The binder covers a patch of Lichtheimiaceae profilin where a short helical stretch and its flanking loops lie beside the strands of a sheet. The patch mixes nonpolar side chains with polar groups and exposed backbone. The binder is a helical miniprotein of 84 residues.

Target sequence: MSWQQYVDENLIGTGNVSQAGIFGLKDGSPWATSPSFEVKSSDIKKIIAGFHDQGISLHMSGIHVAGVMYSVIKADNLSIYGKKGTSGVCIAKTEQCLVIGVYKEGIEIGNCAKTVEQMADFLRQKNY

Starting binder: MSIIDRVKSFLLYIFPLRGNISKRDFRRMRQLMNDIREEYGDDFDEYFAEDEEVKNFTENASYETVMAVLGNLYQFLKEVEKRQ

Modelled complex:
């Protein structure tokens, strides 16, 4: 199964995630993204840094994903969640990558978070 | 000290407290928000028109809410500084 199939089927295809992508931790490059979900590598690198400072840098800068700025609502070593109005972002970190899911109005943050976290758990079990 | 520097300093002060935010700290937060609102007036009201956490901020806020509000205030101040 390709990285694009994980995004298309296991993230977007669930109906719990409006936009999604998987990004490498080494350089922030996209491994796969849903259509029109373009996230700058510089923004990915800032998210990665936020996992290493308990979220303080992201509290100060905001979480910037695909041209939208989200306010941090939770940050720990493995997960960073952000919100903007009725939309938000769920980010999970594995050993090699980030799994990012965006939900919009009509999707519950809990369903988006579960979908993103389950993909990250699967990838961790595959040593990613 | 500028208002944006005060917000940054206060955010850095609150961050390590991790939920041990005192009544005095909440009072400092409210004063800071009042100072920002007084300084920026209509720009503040327009920017936060749809932000219920900023508009409805209370001294019962969780640590996470306080941090989110401080981050939002800092972003607002950075935005208005760019106009200068």
């Amino acid at each position: 199964m390709s990285w694009q199939q994980y995004v298309d089927e296991n993230l977007i295809g669930t109906g719990n995630v409006s936009q999604a992508g998987i990004f490498g931790l080494k350089d922030g490059s996209p491994w796969a993204t849903s259509p029109s979900f373009e996230v700058k590598s510089s923004d990915i690198k800032k998210i990665i840094a936020g996992f290493h400072d308990q979220g303080i840098s992201l509290h100060m800068s905001g979480i910037h994903v695909a041209g939208v700025m989200y306010s941090v609502i939770k940050a720990d070593n493995l997960s960073i969640y952000g919100k903007k109005g009725t939309s938000g972002v769920c980010i999970a970190k594995t050993e090699q990558c980030l799994v990012i899911g965006v939900y919009k109005e009509g999707i519950e943050i809990g369903n988006c978070a579960k979908t993103v976290e389950q993909m990250a758990d699967f990838l961790r079990q595959k040593n990613y | 000290m500028s208002i944006i520097d005060r917000v940054k300093s206060f955010l850095l002060y609150i961050f390590p407290l991790r939920g041990n935010i005192s009544k005095r700290d909440f009072r400092r937060m409210r004063q800071l928000m009042n100072d920002i609102r007084e300084e920026y007036g209509d720009d503040f009201d327009e920017y936060f028109a749809e932000d219920e956490e900023v508009k409805n901020f209370t001294e019962n806020a969780s640590y996470e809410t306080v941090m989110a509000v401080l981050g939002n205030l800092y972003q607002f101040l950075k935005e208005v500084e760019k106009r200068q």

All structures here are predicted and all outcomes computed, with nothing measured. Each mutant is built on, and compared with, the best design so far, called the parent sequence. Edits are always to the binder.

The first mutant has arginine in place of Lys8, which rests against target Met60, and serine in place of Ala68, which grazes target His59 and Val72. It is predicted to engage the target less strongly than the parent sequence, which stays. No reliable bound arrangement emerges, so neither edit can be singled out.

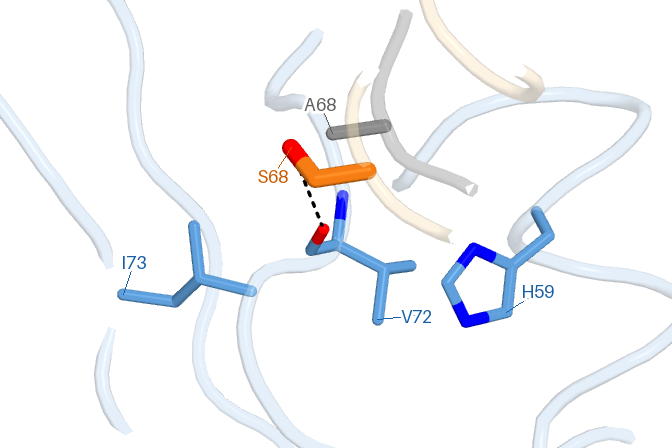
Serine in place of Ala68 near target His59, Val72 and Ile73, with the old side chain gray, the new one orange and the target's residues blue. Each close-up shows one of several predicted models, with close polar atoms joined by dashes; a bond that most other predictions lack is treated as absent in the text.

Next comes phenylalanine in place of Tyr47, a third-helix residue with no lasting target contact. Per the model, this probably does not alter affinity, and it is not kept. Phenylalanine makes no contact either, so the missing hydroxyl seems unimportant.

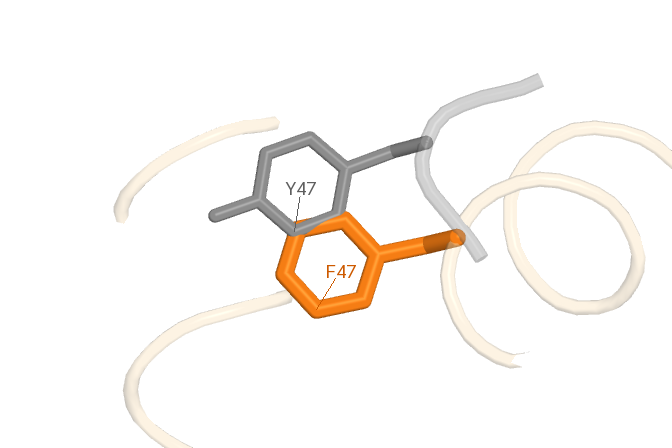
Phenylalanine in place of Tyr47, with no target residue close enough to draw.

Lysine goes in place of Glu64, which brushes target Ile73 from the fifth helix. The predicted effect is weaker binding, and the edit is dropped. The complex becomes uncertain. The new positive charge may be unwelcome near target Lys74.

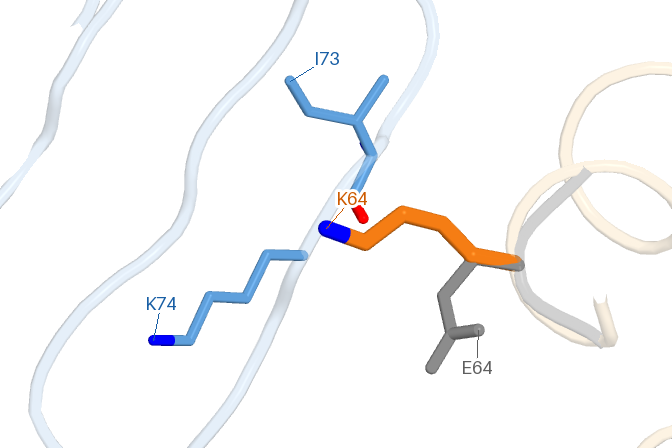
Lysine in place of Glu64, overlaid on the parent's pose, with target Ile73 and Lys74.

Further along that helix, methionine goes in place of Gln75, which hydrogen-bonds to the backbone of target Met60 and Ser61 and leans on Ser61. This mutant is predicted to engage the target far more strongly and becomes the parent sequence. Met75 lies against target Ser61, Gly62, Met69 and Ser71, and this broader packing plausibly outweighs the lost hydrogen bonds. Elsewhere, binder Asp51 gains a salt bridge to target Lys83, binder Met67 a backbone hydrogen bond with target His59, and binder Ala68 contact with target Ile73.

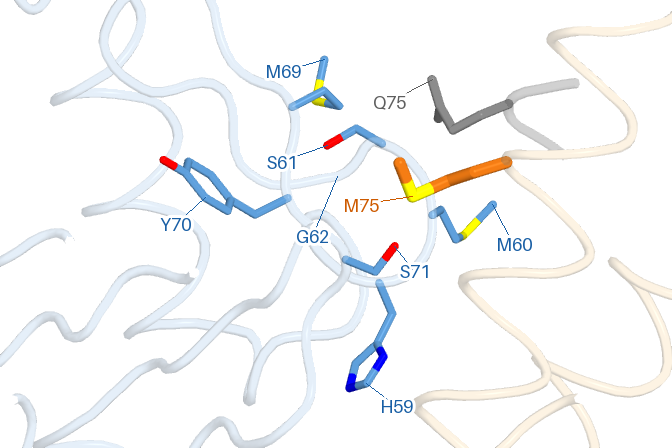
Methionine in place of Gln75, with target His59 through Gly62 and Met69 through Ser71.

The next mutant pairs leucine in place of Ala68, now against target Ile73, with arginine in place of the new Met75. Per the model, the pair probably boosts affinity, and both edits are carried forward. Leu68 reaches target Ser71, Ile73 and Lys83. Arg75 packs along target Met60, Ser61, Gly62 and Met69 while hydrogen-bonding to Ser71 and the His59 backbone. Its long stem and polar tip seem to combine what methionine and glutamine offer, though the edits share the credit. The gain comes despite losing the Asp51 bridge, the Met67 hydrogen bond and the packing of binder Asn72 on target Ser71.

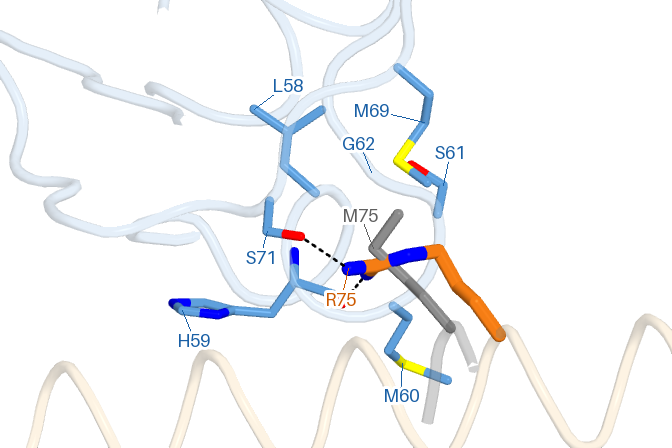
Arginine in place of Met75, with target Leu58 through Gly62, Met69 and Ser71.

In the first helix, isoleucine goes in place of Leu11, which touches target Ile56 and Met60, and leucine in place of Phe15, which touches target Gln54 and Ile56. Binding is predicted to weaken sharply, so the parent sequence stands. The model cannot place this binder with confidence. Both side chains remain nonpolar, suggesting that shape matters at one or both positions.

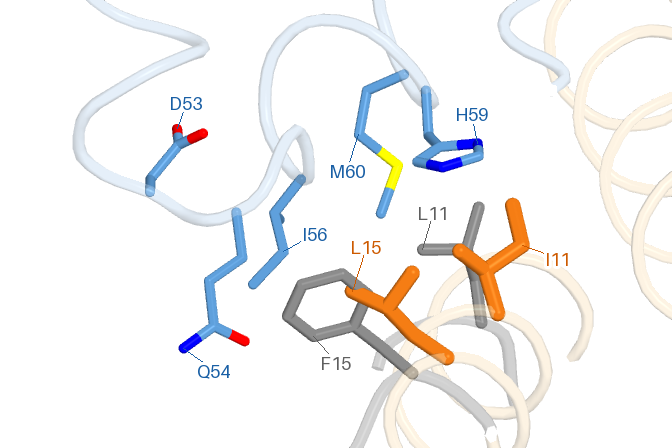
Isoleucine in place of Leu11 and leucine in place of Phe15, with target Asp53, Gln54, Ile56, His59 and Met60.

Another mutant has only histidine in place of Phe15, the ring against target Gln54 and Ile56. It is expected to engage the target more strongly and becomes the parent sequence. Histidine keeps both contacts and adds a hydrogen bond to the Gln54 backbone, a likely advantage of a flat ring that is also polar. Meanwhile, binder Leu11 leaves target Ile56, and binder Leu68 leaves target Lys83.

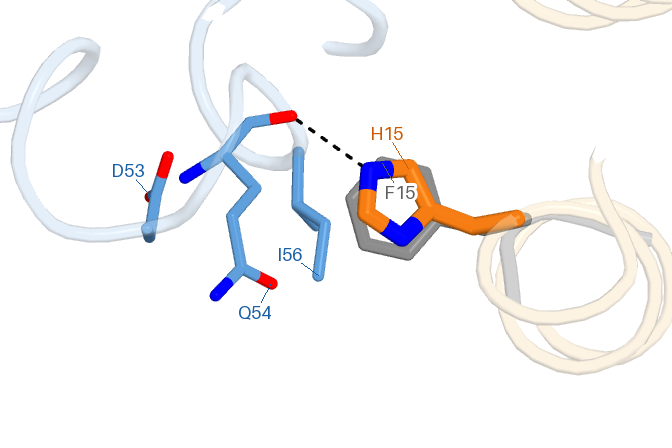
Histidine in place of Phe15, with target Asp53, Gln54 and Ile56.

Alanine goes in place of Arg18, a loop residue that only skims target Gln54 in this parent. The edit probably lowers affinity, per the model, and is set aside. Alanine has no stable target contact. Arginine hydrogen-bonds to Gln54 in the starting design, so its reach may be worth more than the light touch suggests.

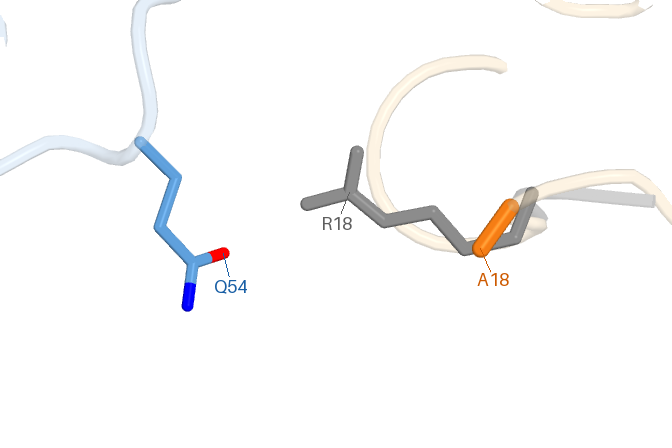
Alanine in place of Arg18, with target Gln54.

Lysine in place of Glu64, at the edge of target Ile73, now comes with phenylalanine in place of Met67, which lies on target His59. The prediction is much weaker binding, and neither edit stays. No trustworthy complex forms. Lys64 is already unfavorable alone in an earlier parent; a rigid ring at 67 may add crowding, but it is never tested separately.

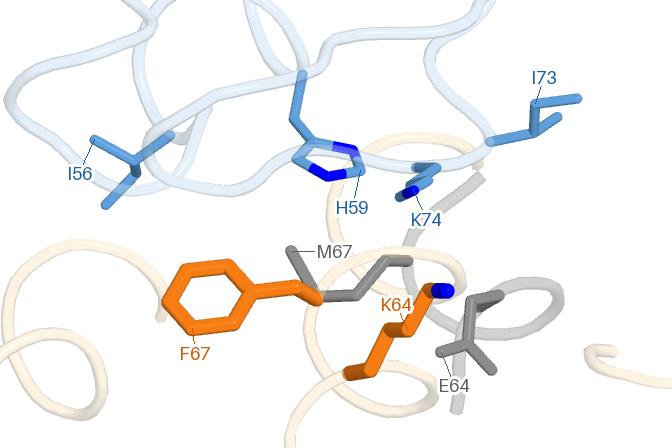
Phenylalanine in place of Met67 and lysine in place of Glu64, with target Ile56, His59, Ile73 and Lys74.

The following mutant has valine in place of Arg18, beside target Gln54, and phenylalanine in place of Tyr74, against target Met60. It is modelled as engaging the target less strongly and is discarded. Phe74 still meets Met60, while Val18 has no lasting contact. Given the alanine result, losing arginine could be explanation enough, although a cost from Phe74 is not excluded.

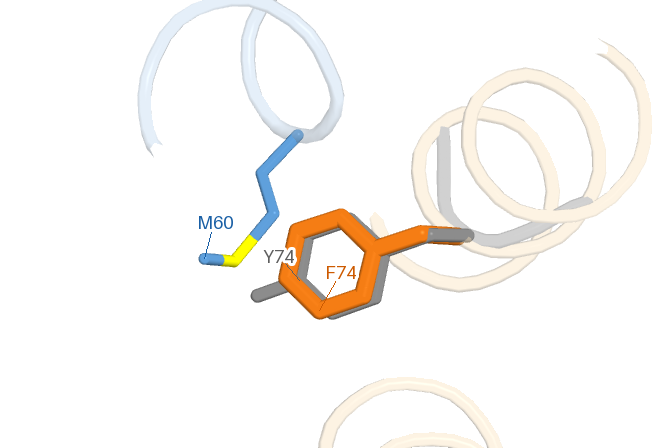
Phenylalanine in place of Tyr74, with target Met60.

Histidine goes in place of both Glu53, which forms a salt bridge with target Lys83 from the fourth helix, and Gly71, which barely meets target His59. Per the model, affinity probably falls steeply, and the parent sequence is retained. The binder's placement becomes unreliable. One edit removes a charge partner and the other puts a ring where glycine leaves room, so either could be responsible.

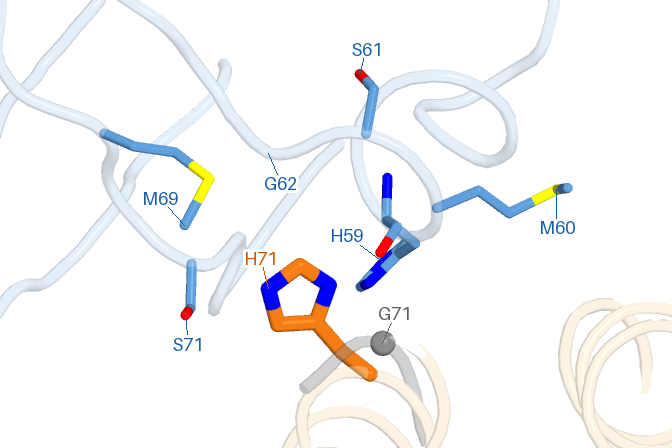
Histidine in place of Gly71, with target His59 through Gly62, Met69 and Ser71.

Aspartate then goes in place of Glu64, at the fringe of target Ile73. This leaves predicted binding about as it is, and the edit is not adopted. Asp64 also just brushes Ile73, and binder Leu68 gains packing there. Compared with lysine, the result suggests that charge matters more than length at 64.

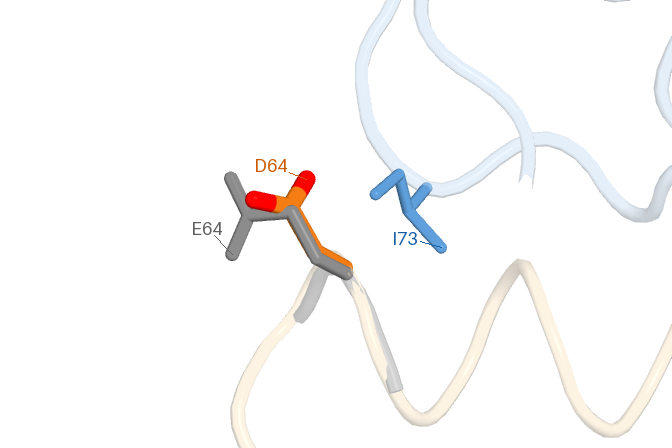
Aspartate in place of Glu64, with target Ile73.

The next mutant combines aspartate in place of Glu53, the partner of target Lys83, with tryptophan in place of Tyr63, which has no regular target contact. It is predicted to engage the target more strongly and becomes the parent sequence. Asp53 keeps the salt bridge, Trp63 stays off the target, and binder Leu68 gains packing on target Ile73. That packing also appears in the preceding mutant without benefit, so the contacts do not explain the gain.

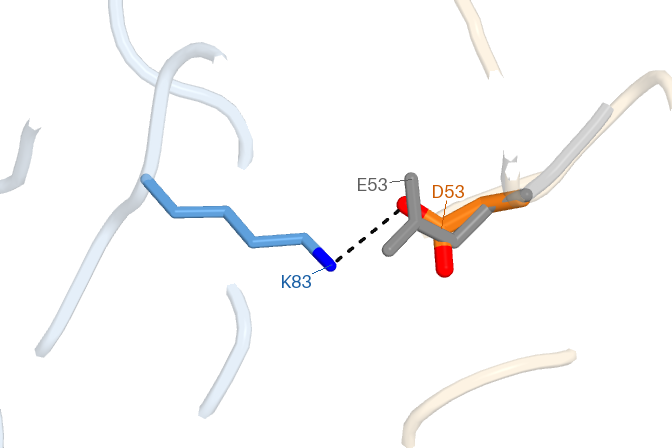
Aspartate in place of Glu53, with target Lys83.

Serine goes in place of Pro16, a first-helix residue with no persistent target contact. Per the model, affinity is probably unchanged, and proline stays. Serine also stays clear of the target, and new contact between binder Leu12 and target Ile56 brings no evident benefit.

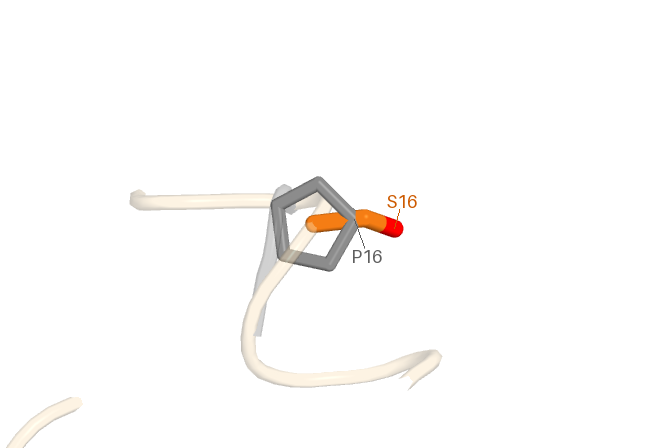
Serine in place of Pro16, with no target residue close enough to draw.

Glutamine in place of Phe10, in the first helix, comes with asparagine in place of Thr58, in a loop. Neither original residue holds a target contact. Predicted binding weakens greatly, and both edits are dropped. The bound arrangement is uncertain, and interface contacts offer no explanation. The binder may need one of these residues to support its own fold.

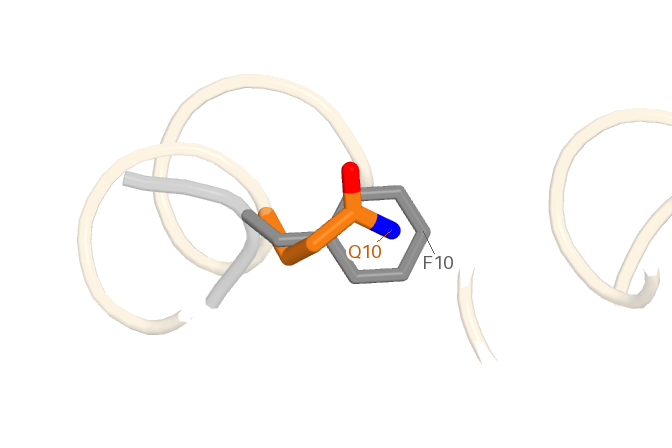
Glutamine in place of Phe10, overlaid on the parent's pose, with no target residue close enough to draw.

Phenylalanine in place of Tyr47, still away from the target, is now tried in the current parent. This mutant is expected to engage the target about as strongly and is not kept. Phe47 again makes no contact, consistent with a dispensable hydroxyl.

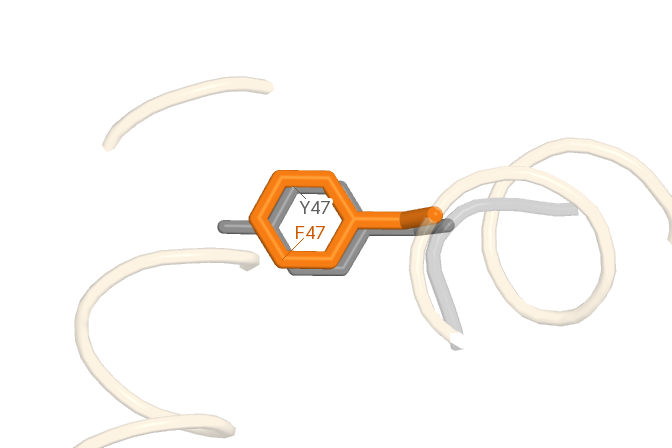
Phenylalanine in place of Tyr47, with no target residue near enough to show.

Leucine in place of neighboring Phe48, also off the interface, is paired with aspartate in place of Glu64, which skims target Ile73. The model suggests no real change in affinity, so the parent sequence remains. Leu48 has no stable contact, and Asp64 lightly touches target Ile73 and Lys74. Both edits preserve chemical character, which may be why they are tolerated.

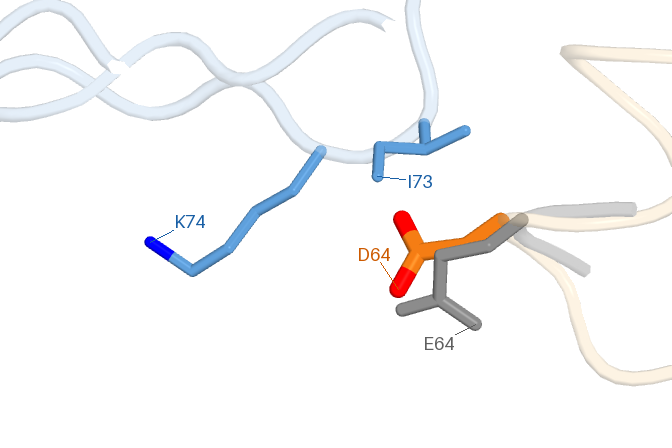
Aspartate in place of Glu64, with target Ile73 and Lys74.

Phenylalanine goes in place of His15, which hydrogen-bonds to the target Gln54 backbone and packs against Gln54 and Ile56. With it comes lysine in place of Asn72, which hydrogen-bonds to target Ser71. The predicted result is weaker binding, and the pair is rejected. Phe15 keeps only the packing, and Lys72 merely grazes Ser71. Binder Leu11 and Leu12 gain contact with target Ile56, but binder Met67 loses the backbone hydrogen bond with target His59 that it has in this parent, and binder Leu68 leaves target Ile73. The lost hydrogen bonds are a likely cause, in keeping with the earlier preference for histidine.

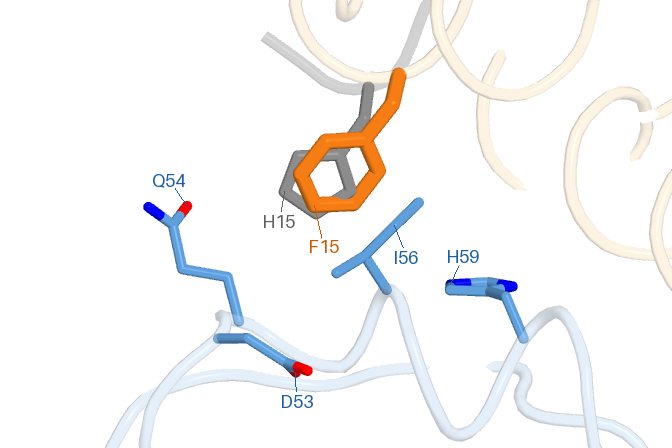
Phenylalanine in place of His15, with target Asp53, Gln54, Ile56 and His59.

At the same sites, isoleucine goes in place of His15 and methionine in place of Asn72, the partners of target Gln54 and Ser71. This mutant is predicted to engage the target far less strongly, and the parent sequence holds. Ile15 touches only target Ile56, Met72 hardly reaches Ser71, and the Met67 hydrogen bond again disappears. Losing the ring's contact with Gln54 may deepen the penalty, though the edits cannot be separated.

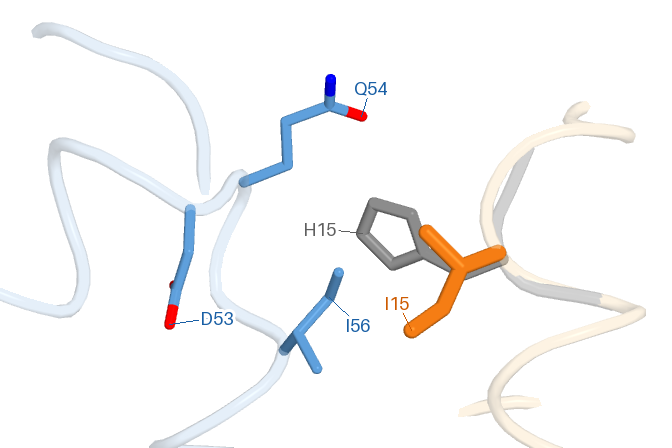
Isoleucine in place of His15, with target Asp53, Gln54 and Ile56.

The best design carries His15, Asp53, Trp63, Leu68 and Arg75. It has a confidently modelled interface and is predicted to bind far better than the starting binder.

Final binder: MSIIDRVKSFLLYIHPLRGNISKRDFRRMRQLMNDIREEYGDDFDEYFAEDEDVKNFTENASWETVMLVLGNLYRFLKEVEKRQ

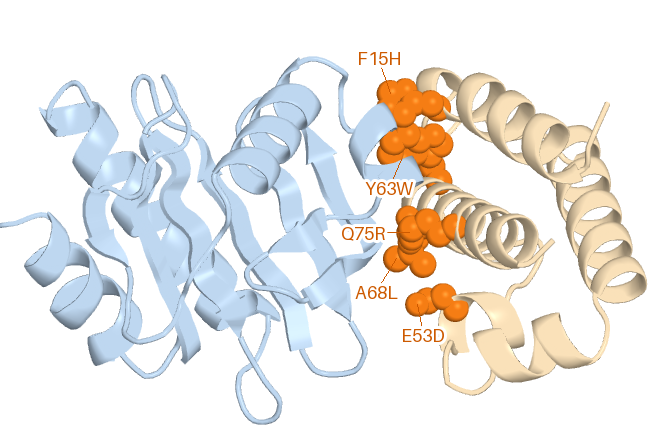
The final complex, with the target pale blue, the binder pale orange and side chains that differ from the start as orange spheres.

The predictions favor a long side chain at binder position 75, lying across target Ser61, Gly62 and Met69. Methionine there gives the large gain, and arginine, which adds hydrogen bonds to target His59 and Ser71, does better still when paired with Leu68 against target Ser71 and Ile73. At the other end of the patch, target Gln54 and Ile56 favor a flat, hydrogen-bonding ring at binder position 15, with Arg18 nearby.

The favored design also keeps an acid at 53 for target Lys83, asparagine at 72 for target Ser71, flexible Met67 on target His59, and Lys8, Leu11 and Tyr74 around target Met60, although these are tested only in paired edits. The predictions argue against lysine at 64 and short nonpolar residues at 18. Less certainly, they discourage aliphatic residues at 15, bulk at 71, and changing Phe10 and Thr58 together, even though neither holds a contact with the target.